Mutating a nanobody against an HTH cro/C1-type domain-containing protein

The starting design is a nanobody (VHH) modelled against a largely helical surface of an HTH cro/C1-type domain-containing protein. All structures and binding outcomes here are computed predictions, with no experimental measurements behind them.

Starting nanobody: QVQLVESGGGLVQPGGSLRLSCAASGFTISDDYMTWVRQAPGKGPEWIAVISVRGYTRRTDSTKGRFTISRDNAKNTLYLQMTSLKPEDTALYYCAKEDYDNADGFYRGPGTQVTVSS

Target: MILVRQEIGDVLRDFRLQKGHTLRQVSGKASVALGYLSEVERGQKEASSEILAAVAEALDVPISAIMREVGERISVLEGLHPITDVVPDDLASLSDGVSAPELSLR

Predicted starting complex, target first:
């Protein structure tokens, strides 16, 4: 089962880490509780539209970029797109067609 | 007890390649997000690549297409494959992991120096 909240949380954490921001920095700028943002990133809570907007603004990342990345990851999980930027743990190439991102994460 | 030890740096000519390694202990690297960070002399740190628990990666635009983050879970080791190296890539490279329970903290290693010059 594909959990959209888990993909959203992963993408938010990816953007936050790529920007070099701590969980406290982003939660403070977005005016959300630190524990709540932690649960959102772990996929344990769904961010409301308002919270998603506040977090995106704190990250200086457009909501459209977040949702595009979420869509791309979900598309891979559904077997609709090849993975372009995922590098397997053993450096094996991903094949075209239906695949799951687990290929190199185990 | 979280420890990160980088290796594989050195002097290389422009256009060359290097593979950096980050040996991890005290945690399992596949259970957490891992990052590569570089710091050039006189500049602030630059977060150049991240790999998620599920293996998704992101890279900065300046290294896109040239640097690839990966890991070997059996060896508990993170890698950064660097190709088409430029003098601008000269920096101290270190791996980092978020101390997620301490909202402000990262664990990092001492780093490995990469110097690109002709």
């Amino acid at each position: 089962m594909i959990l959209v909240r888990q993909e959203i949380g992963d993408v938010l954490r990816d953007f936050r880490l790529q920007k070099g921001h701590t969980l406290r920095q982003v939660s403070g700028k977005a005016s959300v509780a630190l524990g709540y943002l932690s649960e959102v990133e772990r996929g344990q809570k769904e961010a409301s539209s308002e919270i998603l907007a506040a977090v995106a603004e704190a990250l200086d990342v457009p909501i459209s970029a977040i949702m595009r990345e979420v869509g791309e990851r979900i598309s891979v999980l559904e077997g609709l797109h090849p993975i372009t930027d995922v590098v397997p743990d053993d450096l094996a190439s991903l094949s075209d067609g239906v695949s799951a991102p687990e290929l190199s994460l185990r | 007890q979280v420890q990160l030890v980088e290796s594989g740096g050195g002097l290389v000519q422009p256009g060359g390649s290097l593979r950096l390694s980050c040996a991890a202990s005290g945690f399992t690297i596949s259970d957490d997000y891992m990052t590569w960070v570089r710091q050039a002399p006189g500049k602030g740190p630059e977060w150049i690549a991240v790999i998620s628990v599920r293996g998704y990666t992101r890279r900065t635009d300046s290294t896109k297409g040239r640097f690839t983050i990966s890991r070997d879970n059996a060896k508990n080791t993170l890698y950064l494959q660097m190709t088409s190296l430029k003098p601008e890539d000269t920096a101290l490279y270190y791996c980092a992991k978020e101390d997620y329970d301490n909202a402000d903290g990262f664990y990092r290693g001492p780093g490995t120096q990469v110097t690109v010059s002709s």

Numbering runs sequentially along each chain and follows no antibody scheme. The nanobody's Y33, V50, E98 and F106 gather around target L17, while its Y100 lies against target R13, L23, S38 and R42. Acidic residues in CDR1 and CDR3 pair with target arginines, and arginines in CDR2 pair with target carboxylates. All mutations are in the nanobody, and each variant is compared with the parent sequence, meaning the best design so far.

Does Y56N with F106W damage predicted binding to the target?

Result: It does; predicted binding suffers greatly. In the parent sequence, Y56 rests against target R73 and V86, and F106 against target L17. The variant cannot be placed reliably. Either shrinking the first side chain or enlarging the second could be responsible.

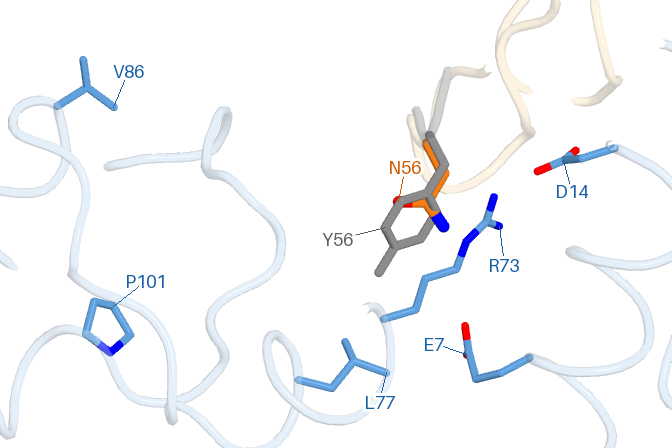
Y56N is shown near target R73 and V86, with the old side chain gray, the new one orange and target residues blue. Here and below, any dashes link polar atoms that lie close in one sampled model; the description keeps to bonds found in a majority of the models.

Is D104Q predicted to give the target a stronger partner than the parent sequence?

Result: No, a roughly equivalent one, and the parent sequence stays. D104 in CDR3 forms a salt bridge with target R24, whereas neutral glutamine only grazes target T22 and R24 in a shifted pose. That bridge appears dispensable.

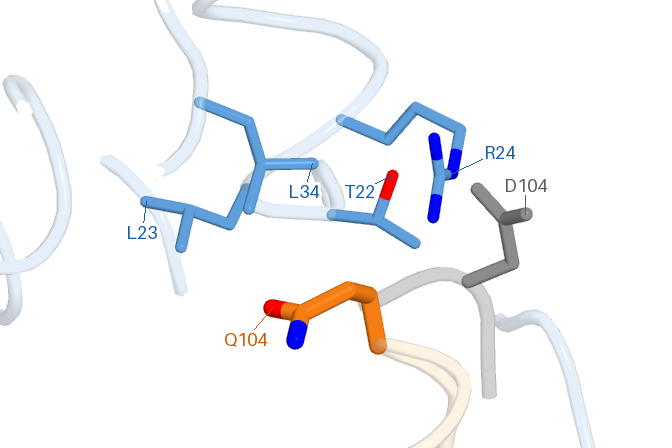
D104Q is shown with target T22, R24 and L34.

Is predicted binding preserved, improved, or reduced following S52H with A103I?

Result: Greatly reduced. S52 in CDR2 brushes target D14, and A103 in CDR3 fits against target R24 and L34. Both replacements are bulkier, and no dependable pose emerges. Crowding is plausible, but neither mutation can be singled out.

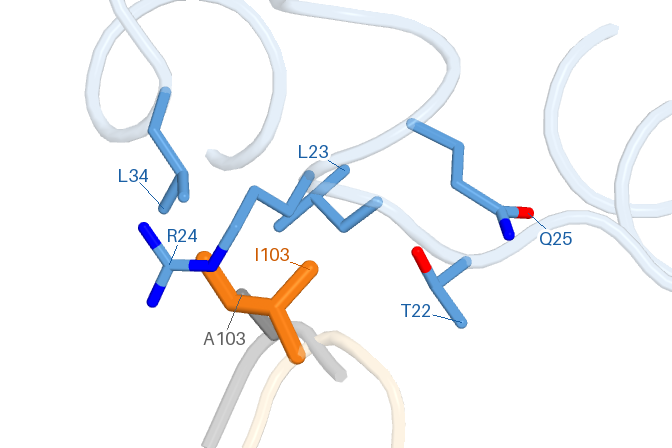
A103I is laid onto the parent's pose beside target R24 and L34.

Would R58H with F106D be expected to mature affinity?

Result: No, it erodes predicted affinity. R58 lies along target D14 and F15 and forms a salt bridge with target E69. Histidine is shorter and mostly neutral, while aspartate puts a charge where F106 meets the nonpolar target L17. Either could matter, and the variant's placement is uncertain.

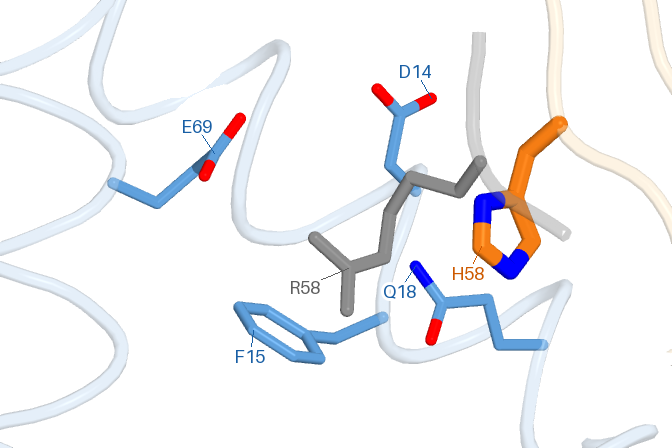
R58H is shown with target D14, F15, Q18 and E69.

Evaluate R54Y: is it modelled as a better binder, a worse binder, or equivalent?

Result: A far worse binder. R54 in CDR2 forms salt bridges with target E7 and D10. Tyrosine yields no trustworthy pose, probably because a neutral ring cannot complement this acidic patch.

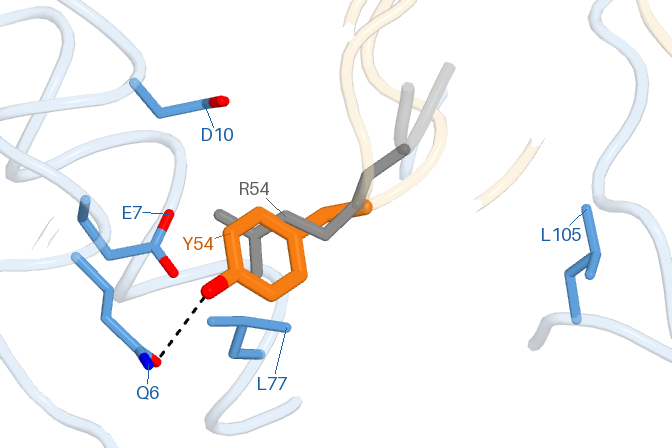
R54Y is shown near target E7 and D10.

Does Y100H damage computed binding?

Result: It does; computed binding suffers. Besides its broad packing, Y100 in CDR3 hydrogen-bonds to target E41 and the backbone of target S38. Histidine leaves the pose unresolved, and its smaller ring may be unable to reach those partners together.

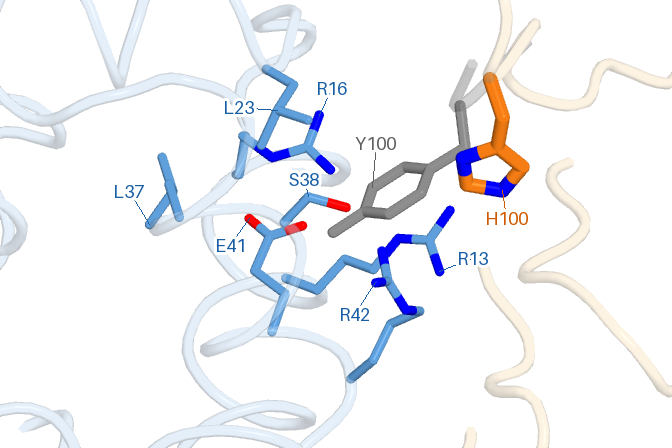
Y100H is shown among target R13, L23, S38, E41 and R42.

Is I29F with D104Q expected to give the target a stronger partner?

Result: Yes, a stronger predicted partner, and both mutations enter the parent sequence. Position 29 in CDR1 has no lasting target contact before or after. Q104 gives up the salt bridge to target R24. As the pose shifts, V50 gains contact with target Q18 and R58 loses its bridge to target E69. Since D104Q alone changes little, I29F probably contributes, by itself or together with Q104. The contacts do not show how.

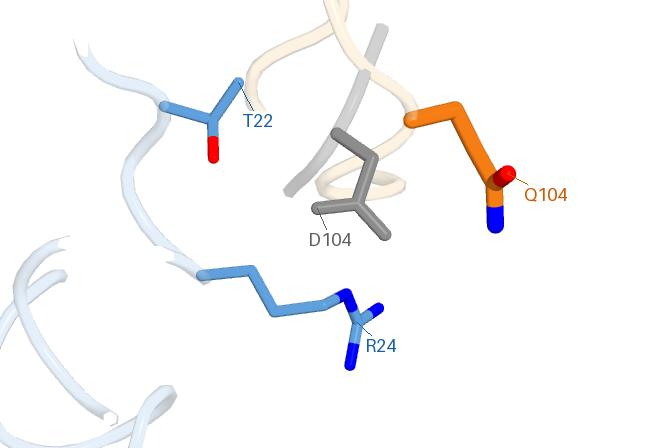
D104Q is shown beside target T22 and R24.

Is modelled binding preserved, improved, or reduced following V50P?

Result: Sharply reduced. V50 in CDR2 nestles against target L17 and Q18. Proline restricts the backbone and removes its amide hydrogen, which may distort this close fit. No reliable pose is available to confirm that.

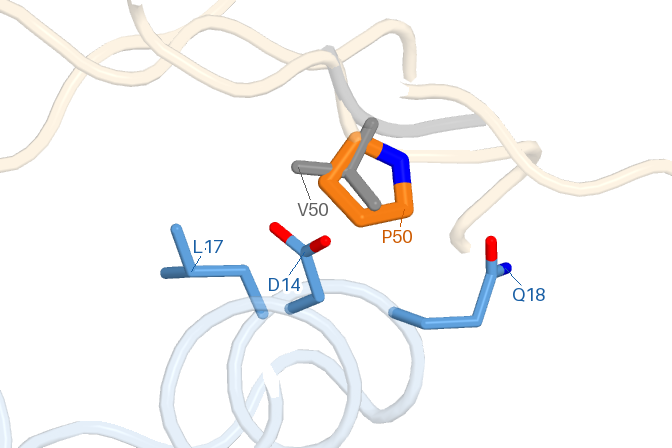
V50P is laid onto the parent's pose near target D14, L17 and Q18.

Would Y33W be predicted to mature affinity?

Result: No, it severely erodes predicted affinity. Y33 in CDR1 hydrogen-bonds to target D10 and lies across target R13, D14 and L17. The variant has no clear placement, perhaps because tryptophan lacks the hydroxyl and needs more room.

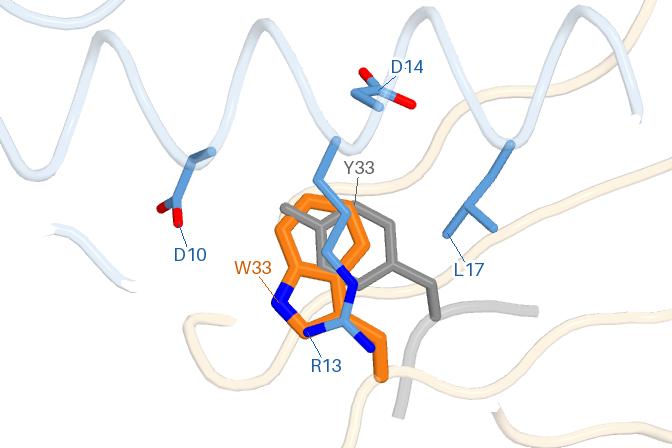
Y33W is shown with target D10, R13, D14 and L17.

Evaluate Y56S: is the predicted binder better, worse, or equivalent?

Result: Far worse. Y56 in CDR2 leans on target R73, and an aromatic face suits arginine's long chain and flat charged group. Serine gives no settled pose, suggesting that it offers too little surface.

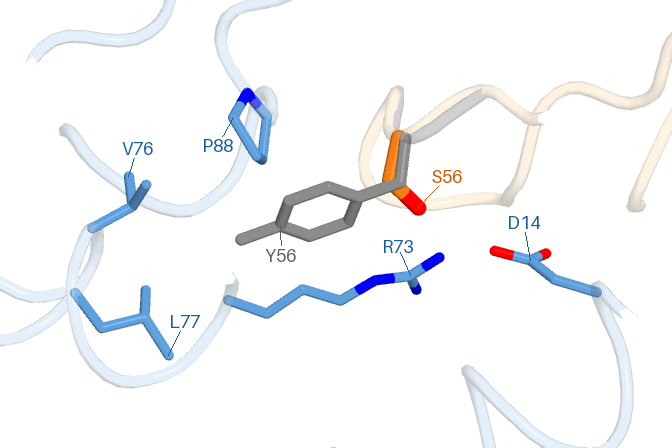
Y56S is laid onto the parent's pose near target R73, V76 and L77.

Does Y100D damage predicted binding?

Result: It does; predicted binding suffers badly. Aspartate removes the ring that meets target R13, E41 and R42, along with its hydrogen-bonding hydroxyl. It might also repel target E41, although the variant's pose is too uncertain to tell.

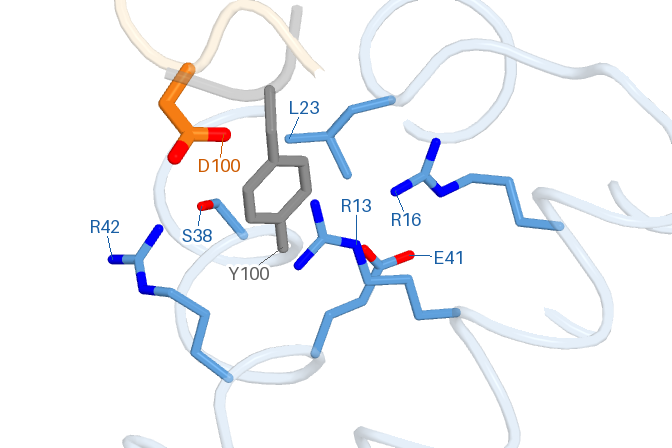
Y100D is shown with target R13, S38, E41 and R42.

Is F106E computed to give the target a stronger partner?

Result: No, a much weaker one. F106 in CDR3 covers target L17, whereas glutamate holds no lasting contact. The nanobody shifts, and its framework residue W47 loses a backbone hydrogen bond to target Q18. New W47 packing and a restored bridge from R58 to target E69 do not compensate. A carboxylate seems ill suited to this leucine, consistent with the variant containing F106D.

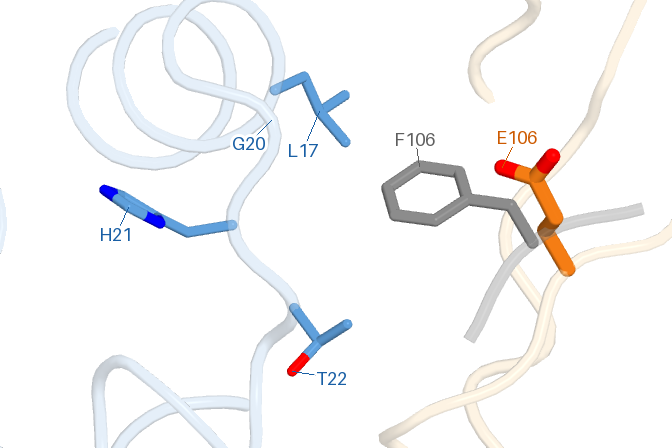
F106E is shown near target L17, G20 and T22.

Is predicted binding preserved, improved, or reduced following V50M?

Result: Greatly reduced. Valine sits snugly against target L17 and Q18, while methionine only skims target D14 and L17. In the altered pose, W47 loses its contacts with target Q18 and G20. R58 gains salt bridges but approaches the like-charged target R73. Together with V50P, this suggests that position 50 needs valine's shape as well as its nonpolar character.

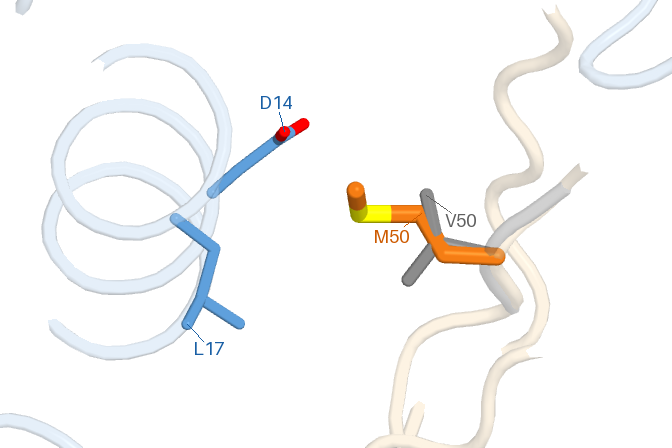
V50M is shown near target D14 and L17, with the parent laid onto the new pose.

Would V53P be expected to mature affinity?

Result: Yes, it raises predicted affinity, and P53 joins the parent sequence. Neither residue keeps a contact with the target. The pose shifts, bringing R54 near the like-charged target R73, so the contacts do not explain the gain. Proline may steady a useful CDR2 conformation.

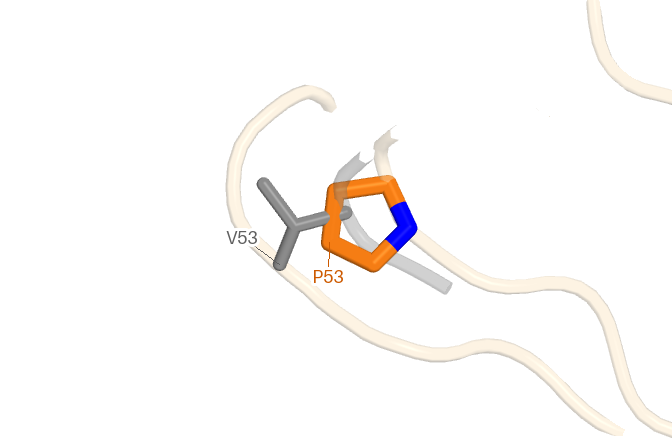
V53P is shown with no target residue close enough to draw.

Evaluate E98M with A103Q: is the modelled binder better, worse, or equivalent?

Result: Far worse. E98 in CDR3 forms salt bridges with target R13 and R16, and A103 touches target L34. Methionine removes the charge, glutamine adds polar bulk, and no dependable pose remains. Their effects cannot be separated here.

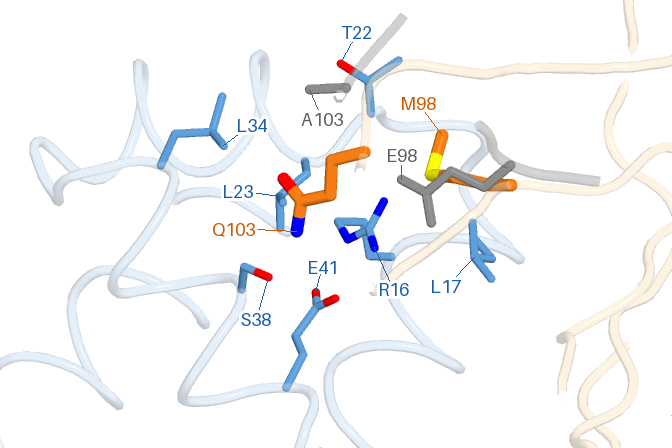
E98M and A103Q are laid onto the parent's pose near target R16, L17 and L34.

Does Y56E damage modelled binding?

Result: It does; modelled binding suffers greatly. Glutamate could in principle pair with target R73, against which Y56 rests, yet the variant finds no convincing placement. With Y56S, this suggests that the ring matters more than an opposite charge.

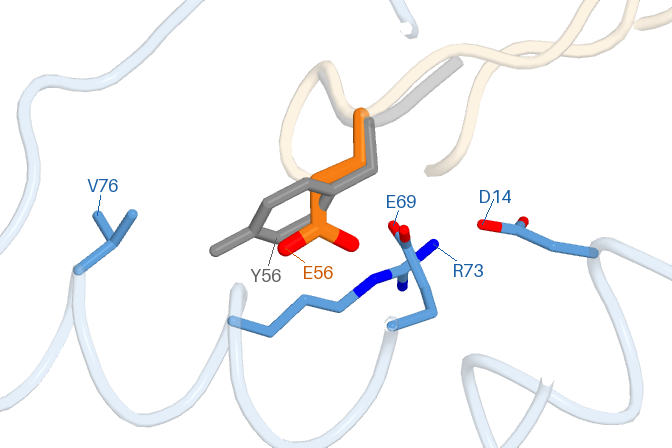
Y56E is laid onto the parent's pose near target D14, E69 and R73.

Is Y100T predicted to give the target a stronger partner?

Result: No, a weaker one. Threonine keeps only a glancing contact with target R13, losing tyrosine's broad packing and its hydrogen bonds to target S38 and E41. The nanobody's D32 also loses its salt bridge to target R13. Like histidine and aspartate, threonine seems too short for this site.

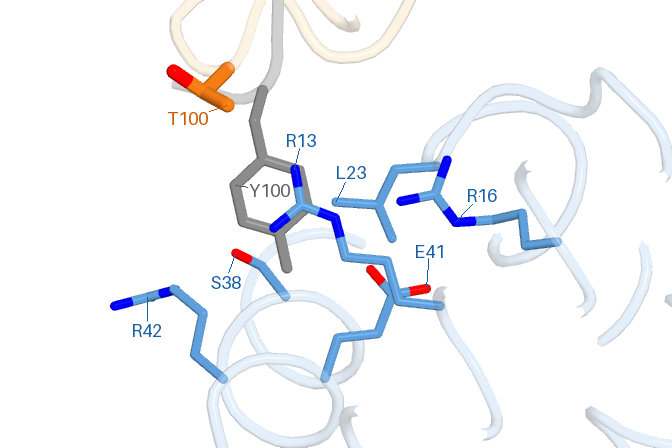
Y100T is shown among target R13, L23, S38 and E41.

Is computed binding preserved, improved, or reduced following E98Y?

Result: Sharply reduced. E98 bridges to target R13 and R16 while touching target L17. Tyrosine is neutral and larger, and the variant cannot be positioned reliably. Lost charge pairing is a likely cause, though bulk may contribute.

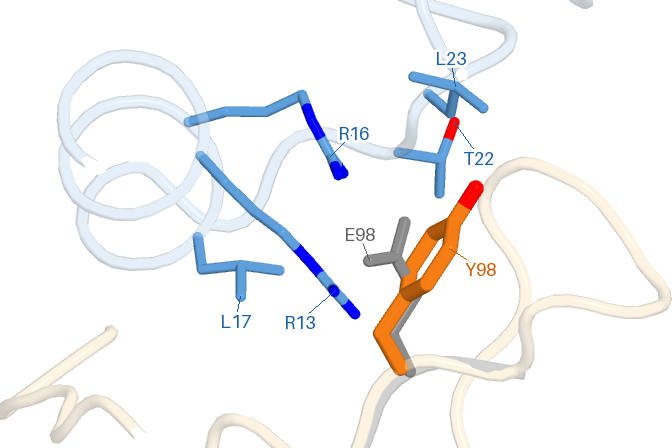
E98Y is laid onto the parent's pose beside target R13, R16 and L17.

Would S52N be predicted to mature affinity?

Result: Yes, it raises predicted affinity, and N52 is kept. Serine scarcely reaches target D14, whereas asparagine rests against it and forms a hydrogen bond. The longer side chain probably brings its amide within reach of the carboxylate. The pose also adjusts, with Y100 gaining a further hydrogen bond to target S38 and V50 losing contact with target D14.

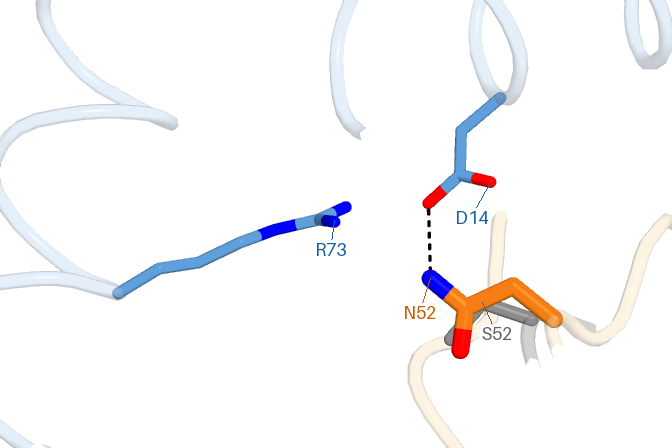
S52N is shown with target D14 and R73.

The best design overall carries I29F, S52N, V53P and D104Q. It is predicted to bind far better than the starting design, and its interface is modelled with confidence.

Final nanobody: QVQLVESGGGLVQPGGSLRLSCAASGFTFSDDYMTWVRQAPGKGPEWIAVINPRGYTRRTDSTKGRFTISRDNAKNTLYLQMTSLKPEDTALYYCAKEDYDNAQGFYRGPGTQVTVSS

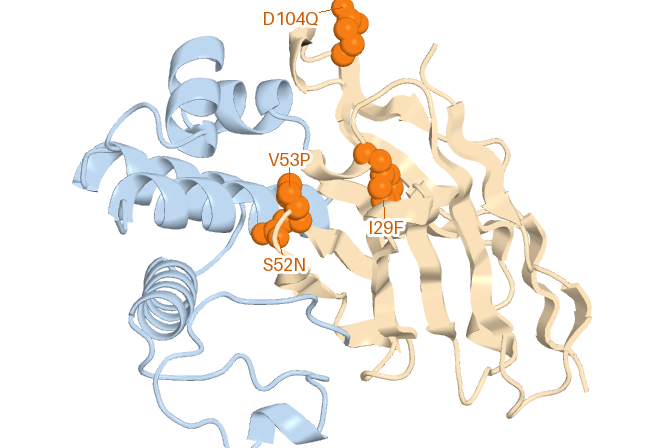
The whole final complex shows the target in pale blue and the nanobody in pale orange, with side chains that differ from the start as orange spheres.

For this target, the predictions favor a binder that surrounds target L17 with a compact valine at 50, a nonpolar ring at 106 and a tyrosine at 33 that also hydrogen-bonds to target D10. They favor arginine at 54 for target E7 and D10, and glutamate at 98 for target R13 and R16. Tyrosine is preferred at 56, against target R73, and at 100, where it reaches target S38 and E41. An amide at 52 suits target D14. The binder's W47, R58 and A103 also line the interface, though none is tested alone, and F29 and P53 appear to help indirectly.

The salt bridge to target R24 looks optional. The predictions weigh against removing the charges at 54 and 98, replacing the rings at 56, 100 or 106 with acidic side chains, shrinking either of the tyrosines at 56 and 100, and putting tryptophan at 33 or methionine or proline at 50.